Side-chain replacements in a helical minibinder against a YbhB/YbcL family protein

The site on this target, a Raf kinase inhibitor-like protein from Nonomuraea, poses a problem of mixed chemistry. It combines nonpolar helical surfaces with a serine-rich loop and charged side chains on neighbouring strands. A binder has to cover the hydrocarbon while giving partners to the polar groups it buries. All structures described here, and every gain, loss or lack of effect, are computational estimates rather than measurements.

Target sequence: MGLVLLVSGCAGFISRSEAKEIAEINVSSPDLREGEPLPREYGCEGRQGSPPLRWSSEPLPQARSIAIVADSHTSSESAVQWVLYNIPATTTELGPGASESPPEGSAQARVTSGKPGYQPPCDKGLSYRFTVYTLQGRVQVAQGAPLSAVLKEIADKTIARGRLTAVHIE

Starting binder, 74 residues: PPYPILSKDQADAIFMALTIAQSALKDADKEYTSRLKKGEGDPELLRLLIATVRAQKRIVKAAFRIFNRIMAAQ

Predicted starting complex, target first:
């Protein structure tokens, strides 16, 4: 029973990993720089919530929605701090605290903590990646769907992505 | 020769697959552990399922370590 669940979760993703060509988009922020610290106000000791993000988006004819994933990892496992999906394809930026006032029509997954929305990171030693995905469809999941189902939809539908990495908190 | 060289797209796909697997295993552990604590279902089957999930979590952790070594060599 547990083995069947694991095989089902992985099999579809493995079949897609070899053929896909993903366009690159540019991700920037007024408050984050690649390879620089995440400002304290966007971590768990701050009060600003999610950081602002901007992305370049050349119009792709197949673009239907935008998704954002914030994650970190140790040597042996990953954690997800934020998944915001079904952002309109015409959107090119989010201001600070967008997790508290997300774009109309968008949704937020329950993340590794089990809670929806941006979960401010607390581990000062980790790198935190903010990835923006352009999707060829909307994420179609049942209400209350688990994080793995949302991530699978994003992975299956990605046609472009870009990333901005903060290398620790401060 | 040491490790294979991965394209950016191959590396992103592998990272996503490992993240999806880890997320699914964490949810399964939480569900089975909660049902065992509540006395819902057969306790010996639930203990077997929990042990199976935790063994699979160790496999995914090992795969993450291998992936990170591959990426560090590039």
């Amino acid at each position: 029973m547990g083995l069947v669940l694991l095989v089902s979760g992985c099999a579809g993703f493995i079949s897609r990993s070899e053929a896909k060509e993903i366009a690159e988009i540019n991700v920037s922020s007024p408050d984050l720089r690649e390879g620089e610290p995440l400002p304290r106000e966007y971590g768990c000791e701050g009060r600003q919530g999610s950081p602002p993000l901007r992305w370049s988006s050349e119009p792709l004819p197949q673009a239907r929605s935008i998704a954002i994933v914030a994650d970190s990892h140790t040597s042996s496992e990953s954690a997800v701090q934020w998944v915001l999906y079904n952002i309109p394809a015409t959107t090119t930026e989010l201001g600070p605290g967008a997790s508290e006032s997300p774009p109309e029509g968008s949704a937020q997954a329950r993340v590794t903590s089990g809670k929806p929305g941006y979960q401010p990171p607390c581990d000062k030693g980790l790198s935190y990646r903010f990835t923006v995905y352009t999707l060829q469809g909307r994420v179609q999941v049942a209400q209350g769907a688990p994080l793995s189902a949302v991530l699978k939809e994003i992975a299956d539908k990605t046609i472009a992505r870009g990333r901005l990495t903060a290398v620790h908190i401060e | 020769p040491p490790y294979p060289i991965l394209s950016k797209d191959q590396a992103d796909a592998i990272f996503m697959a490992l993240t999806i697997a880890q997320s699914a295993l964490k949810d399964a552990d939480k569900e089975y552990t909660s049902r065992l604590k509540k006395g819902e279902g057969d306790p010996e089957l639930l203990r077997l399922l929990i042990a199976t999930v935790r063994a699979q979590k160790r496999i995914v952790k090992a795969a993450f370590r291998i992936f990170n070594r591959i990426m560090a060599a590039q």

In the starting model, the binder's first helix runs past target F13, L151, S78 and R161, and its second helix meets the target loop at S75 to E77. Each mutant is compared with the reference, the best design up to that point, which is initially the starting binder.

1. F64Y is predicted to be severely damaging. Binder F64, in the second helix, rests against target S76, E77 and S78, whereas the tyrosine mutant yields no reliable bound arrangement. The added hydroxyl may find no room against this stretch, although without a trustworthy model the cause remains uncertain.

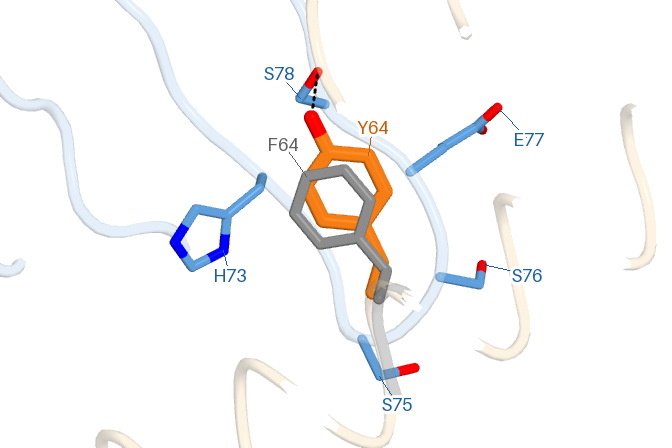
F64Y beside target H73 and S75 to S78, with the old side chain in gray, the new one in orange and target residues in blue. Throughout, dashed lines are the polar contacts of just the one model drawn; some don't hold up in repeat predictions, and the text doesn't count them.

2. A17V gives a poorer predicted binder. The alanine, in the binder's first helix, lies against target F13. Valine contacts target C10 instead, and the binder shifts on the target. A branched side chain is probably too bulky for this close approach between helices.

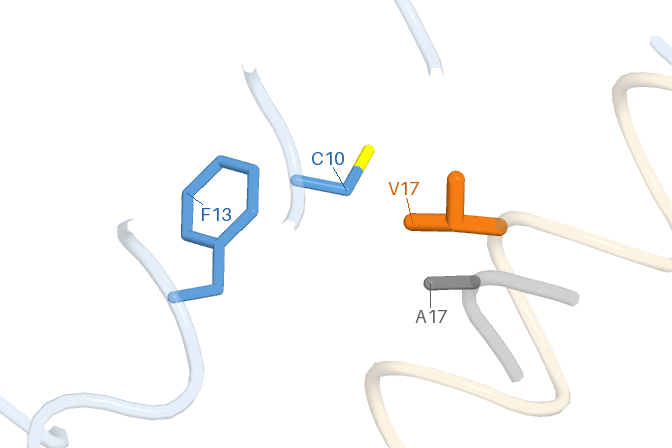
A17V with target C10 and F13.

3. The replacement A24S is predicted to be damaging. Binder A24, further along the first helix, only grazes target S148, and serine keeps no consistent contact. The binder again moves, and its F15 loses contact with target D71. A hydroxyl without a partner may be a liability here, and serine also favors helix less than alanine does.

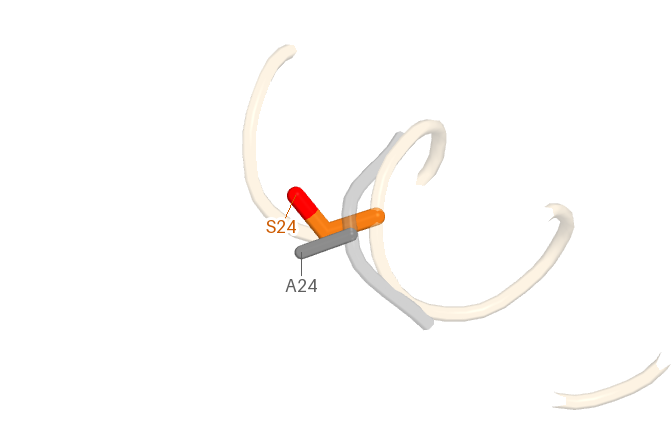
A24S, with the old binder superimposed on the new pose and no target residue near enough to draw.

4. With D9N, the design becomes a much better predicted binder. Binder D9, early in the first helix, lies against target I22 and forms a salt bridge with target R161. Asparagine keeps the I22 contact and hydrogen-bonds to R161, while binder Q22 gains a hydrogen bond to target S78. A neutral amide plausibly costs less to bury beside isoleucine than a carboxylate, and binder D12 already offers R161 a countercharge in the starting model. This mutant becomes the reference.

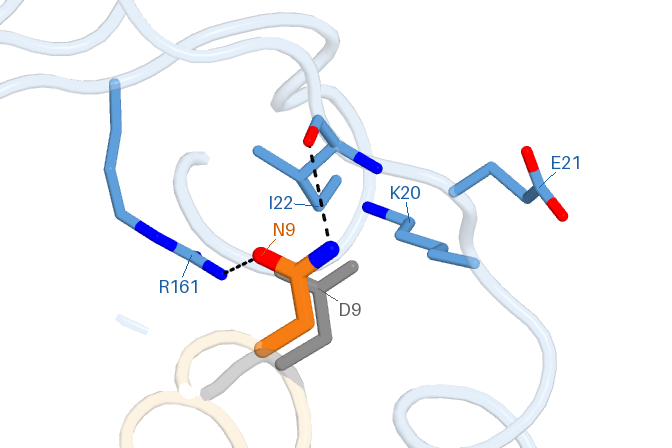
D9N with target K20, E21, I22 and R161.

5. Q10E yields a poorer predicted binder. Neither glutamine nor glutamate at this first-helix position holds a persistent target contact in this comparison. Binder K61 gains contact with target S76, but the neighbouring binder N9 loses target I22. The replacement restores negative charge next to where it was just removed, which may be unfavorable, though no direct contact accounts for the result.

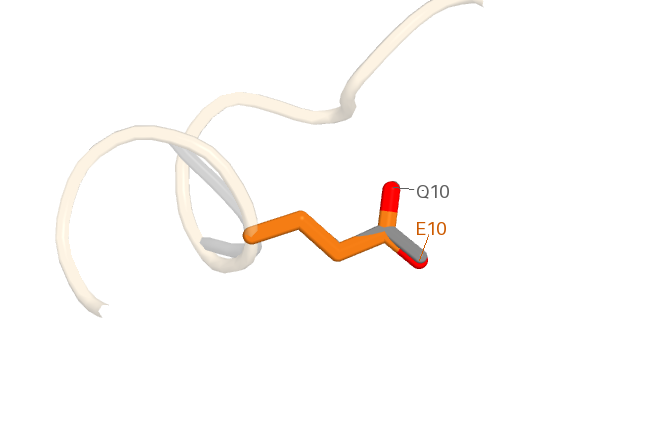
Q10E, with no target residue within drawing range.

6. Q22H is predicted to be strongly damaging. From the first helix, binder Q22 leans on target E77 and hydrogen-bonds to both the backbone and the side chain of target S78. Histidine retains only the E77 contact. The second helix also adjusts: binder K61 gives up its salt bridge to E77 and meets target S76, R65 gains a backbone hydrogen bond to target S75, and F64 loses target H73. The ring apparently cannot reproduce the reach and bonding geometry of the amide.

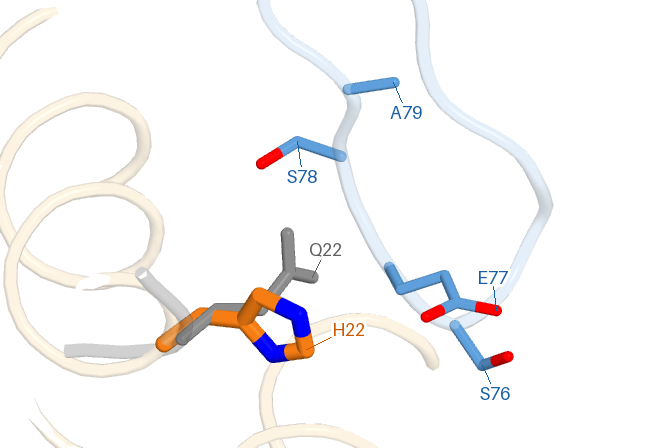
Q22H with target S76, E77, S78 and A79.

7. A24T, like the serine replacement, makes a poorer predicted binder. Alanine lightly touches target L6 and S148 in the current reference, and threonine brushes only S148. Binder A17 loses target F13, while binder K61 picks up target S76. Both replacements at position 24 add bulk and a hydroxyl without gaining a hydrogen bond to the target, suggesting that a small, nonpolar, helix-favoring residue suits it best.

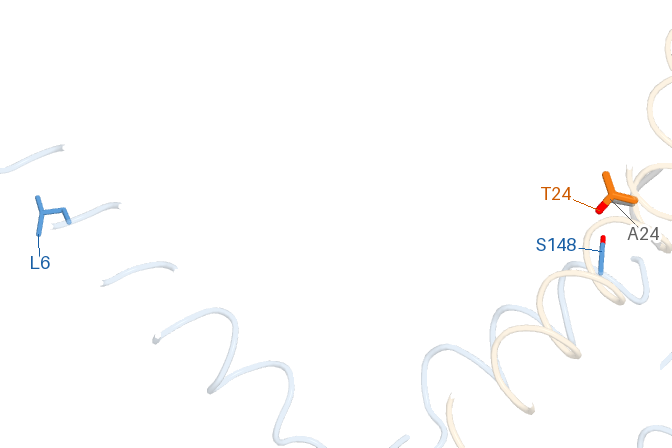
A24T with target L6 and S148.

8. K8N is predicted to be advantageous. Binder K8, near the start of the first helix, forms a salt bridge with target E24; asparagine gives this up and makes only glancing contact with target R161. The contacts alone do not explain the gain. One possibility is that an exposed salt bridge contributes little and that removing a positive charge near R161 helps more. The reference is now D9N+K8N.

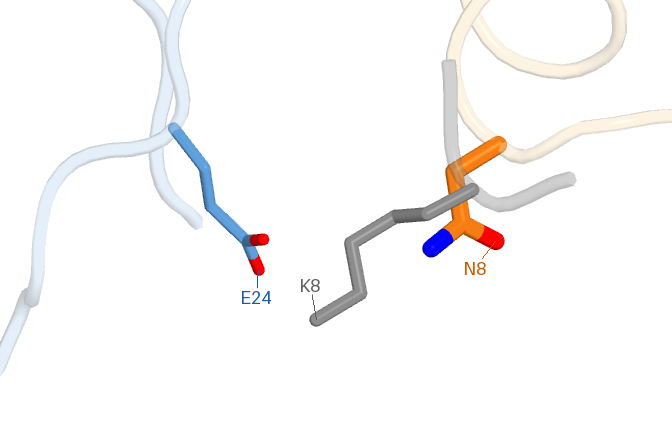
K8N with target E24.

9. I66L is predicted to be tolerated, with essentially no change. Neither side chain at this second-helix position engages the target consistently, which may explain why exchanging one hydrophobic isomer for another matters little. Binder V53 and Q56 lose contact with target L3 at no evident cost. The reference keeps isoleucine.

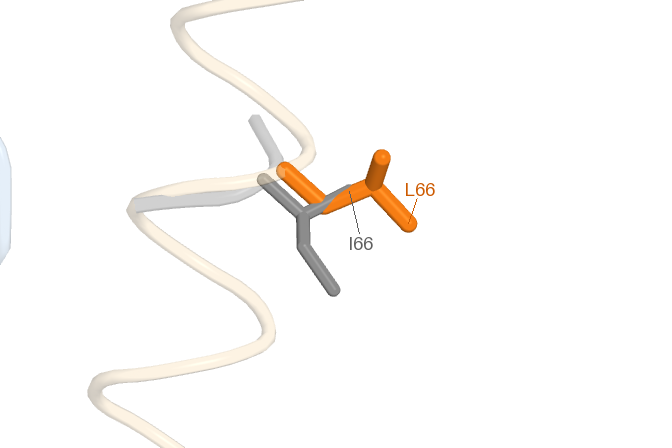
I66L, with no target residue close enough to be shown.

10. R65M leaves predicted binding about the same. Binder R65, in the second helix, lies against target S76 and shares a backbone-to-backbone hydrogen bond with target S75. Methionine preserves the S76 contact, although the hydrogen bond is no longer seen. A long aliphatic stem seems sufficient, with no need for the positive charge. The replacement is not carried forward.

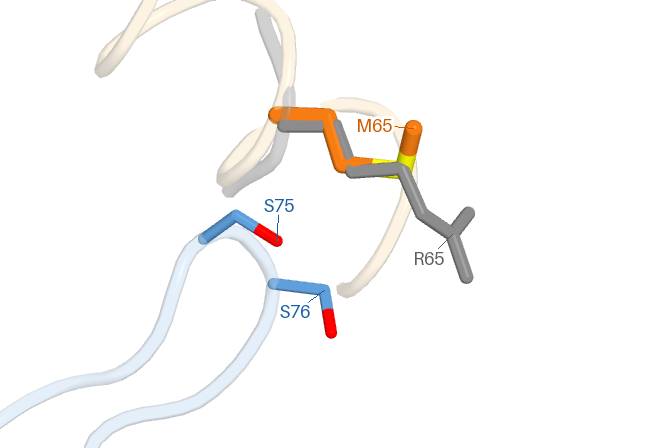
R65M with target S75 and S76.

11. Q22L produces a far poorer predicted binder. Leucine still touches target E77 but loses the contact and both hydrogen bonds that glutamine makes with target S78. Three other pairings disappear: binder F15 with target H73, binder K26 with the target T112 backbone, and binder Q56 with target L3. Histidine and leucine both keep E77 and both lose S78, so the hydrogen bonds to S78 are probably the main contribution of this position.

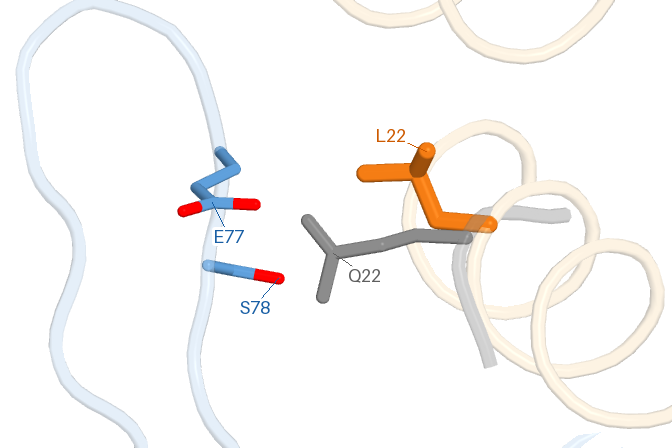
Q22L with target E77 and S78.

12. For F64V, the predicted damage is large. Phenylalanine spans target S76, E77 and S78, whereas valine reaches only S76. In the first helix, binder F15 and Q22 lose their packing against S78, and M16 exchanges target Y133 for A155. A new hydrogen bond from binder S23 to the target S148 backbone does not compensate. Together with F64Y, this suggests a closely fitted space that valine underfills and that cannot accept an extra hydroxyl.

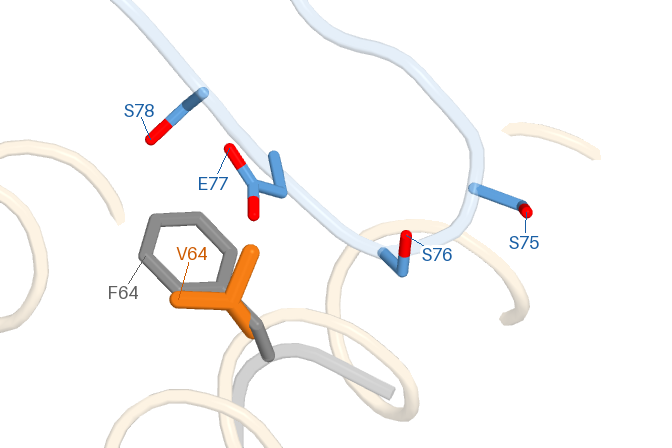
F64V with target S75, S76, E77 and S78.

13. Q56M is neither a better nor a poorer predicted binder. Binder Q56, in the second helix, contacts target L3 and hydrogen-bonds to its backbone. Methionine has no lasting target contact, and binder V53 also loses L3. These interactions near the target's N terminus appear to contribute little, and the reference is unchanged.

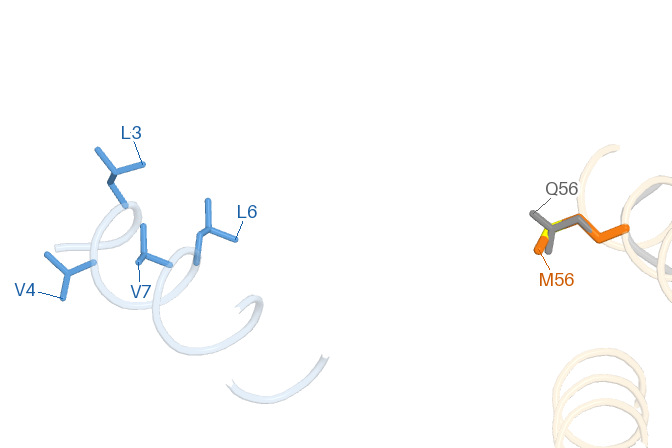
Q56M with target L3, V4, L6 and V7.

14. Q56V is likewise predicted to be neutral. Valine gives up both interactions with target L3. Elsewhere, binder T19 gains packing against target S78, while binder Q22 loses that packing and gains a hydrogen bond to the target S76 backbone. Two differently shaped residues can thus stand in for glutamine, supporting the view that position 56 is peripheral. Glutamine is retained.

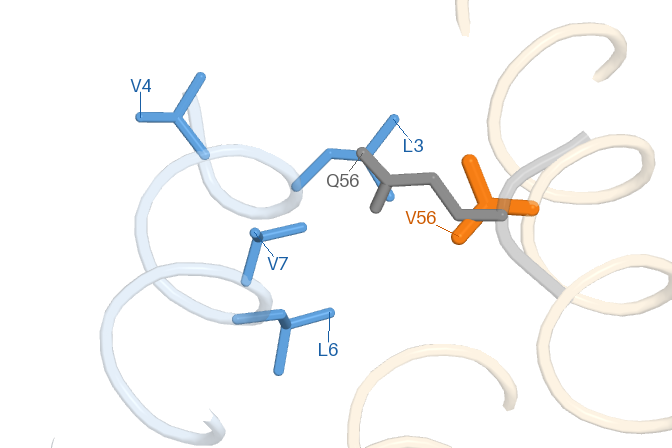
Q56V with target L3, V4, L6 and V7.

15. The replacement A17S is predicted to be tolerated, with no clear gain or loss. Serine only skims target F13, against which alanine sits firmly. Binder T19 gains packing against target S78, and binder V53 and Q56 lose target L3. Since valine is damaging here and serine is not, size appears to matter more than polarity. The reference keeps alanine.

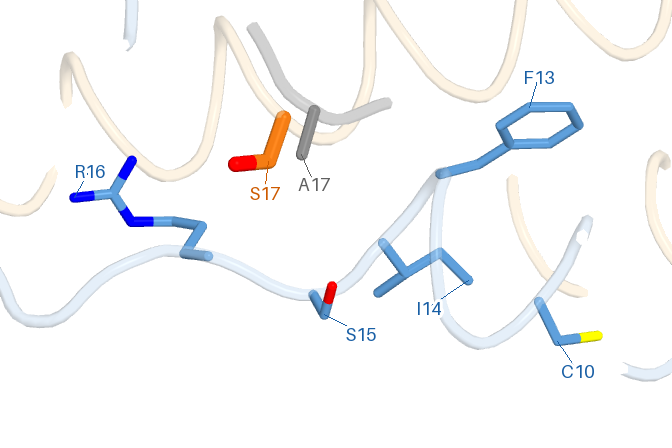
A17S with target C10, F13, I14, S15 and R16.

The best design overall is D9N+K8N, a much better predicted binder than the starting sequence, with a confidently modelled interface.

Final binder: PPYPILSNNQADAIFMALTIAQSALKDADKEYTSRLKKGEGDPELLRLLIATVRAQKRIVKAAFRIFNRIMAAQ

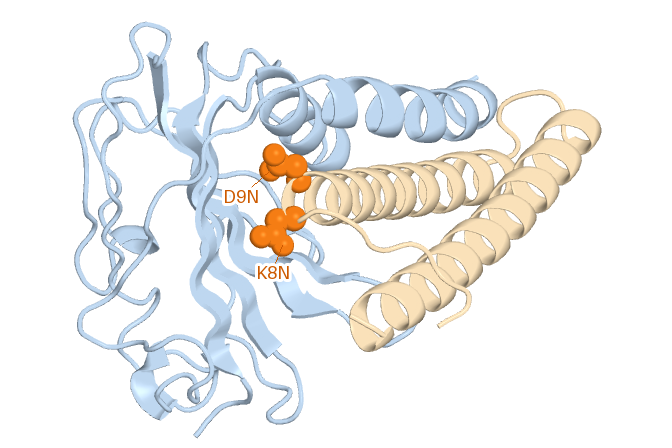
The final complex, with the target in pale blue, the binder in pale orange and the side chains that differ from the start as orange spheres.

The predictions favor a binder that closely complements target S76 to S78. This calls for glutamine at binder position 22, hydrogen-bonded to S78, and phenylalanine at position 64, lying across all three residues. Near target I22 and R161, they favor asparagine over aspartate at position 9 and, by a smaller margin, over lysine at position 8. Position 17, facing target F13, should stay as small as alanine or serine, and position 24 does best as alanine.

The final model also sets binder F15 against target D71, H73, S78 and R129, M16 against Y133 and L151, and I20 against S148, L151 and K152. Binder D12 forms salt bridges with target R161 and R163. These four positions are not varied, so their importance is inferred from contacts alone. Binder positions 56, 65 and 66 accept the replacements tried. The predictions argue against losing the amide at 22, shrinking or hydroxylating the side chain at 64, branching at 17, a hydroxyl at 24, and negative charge at 9 or 10.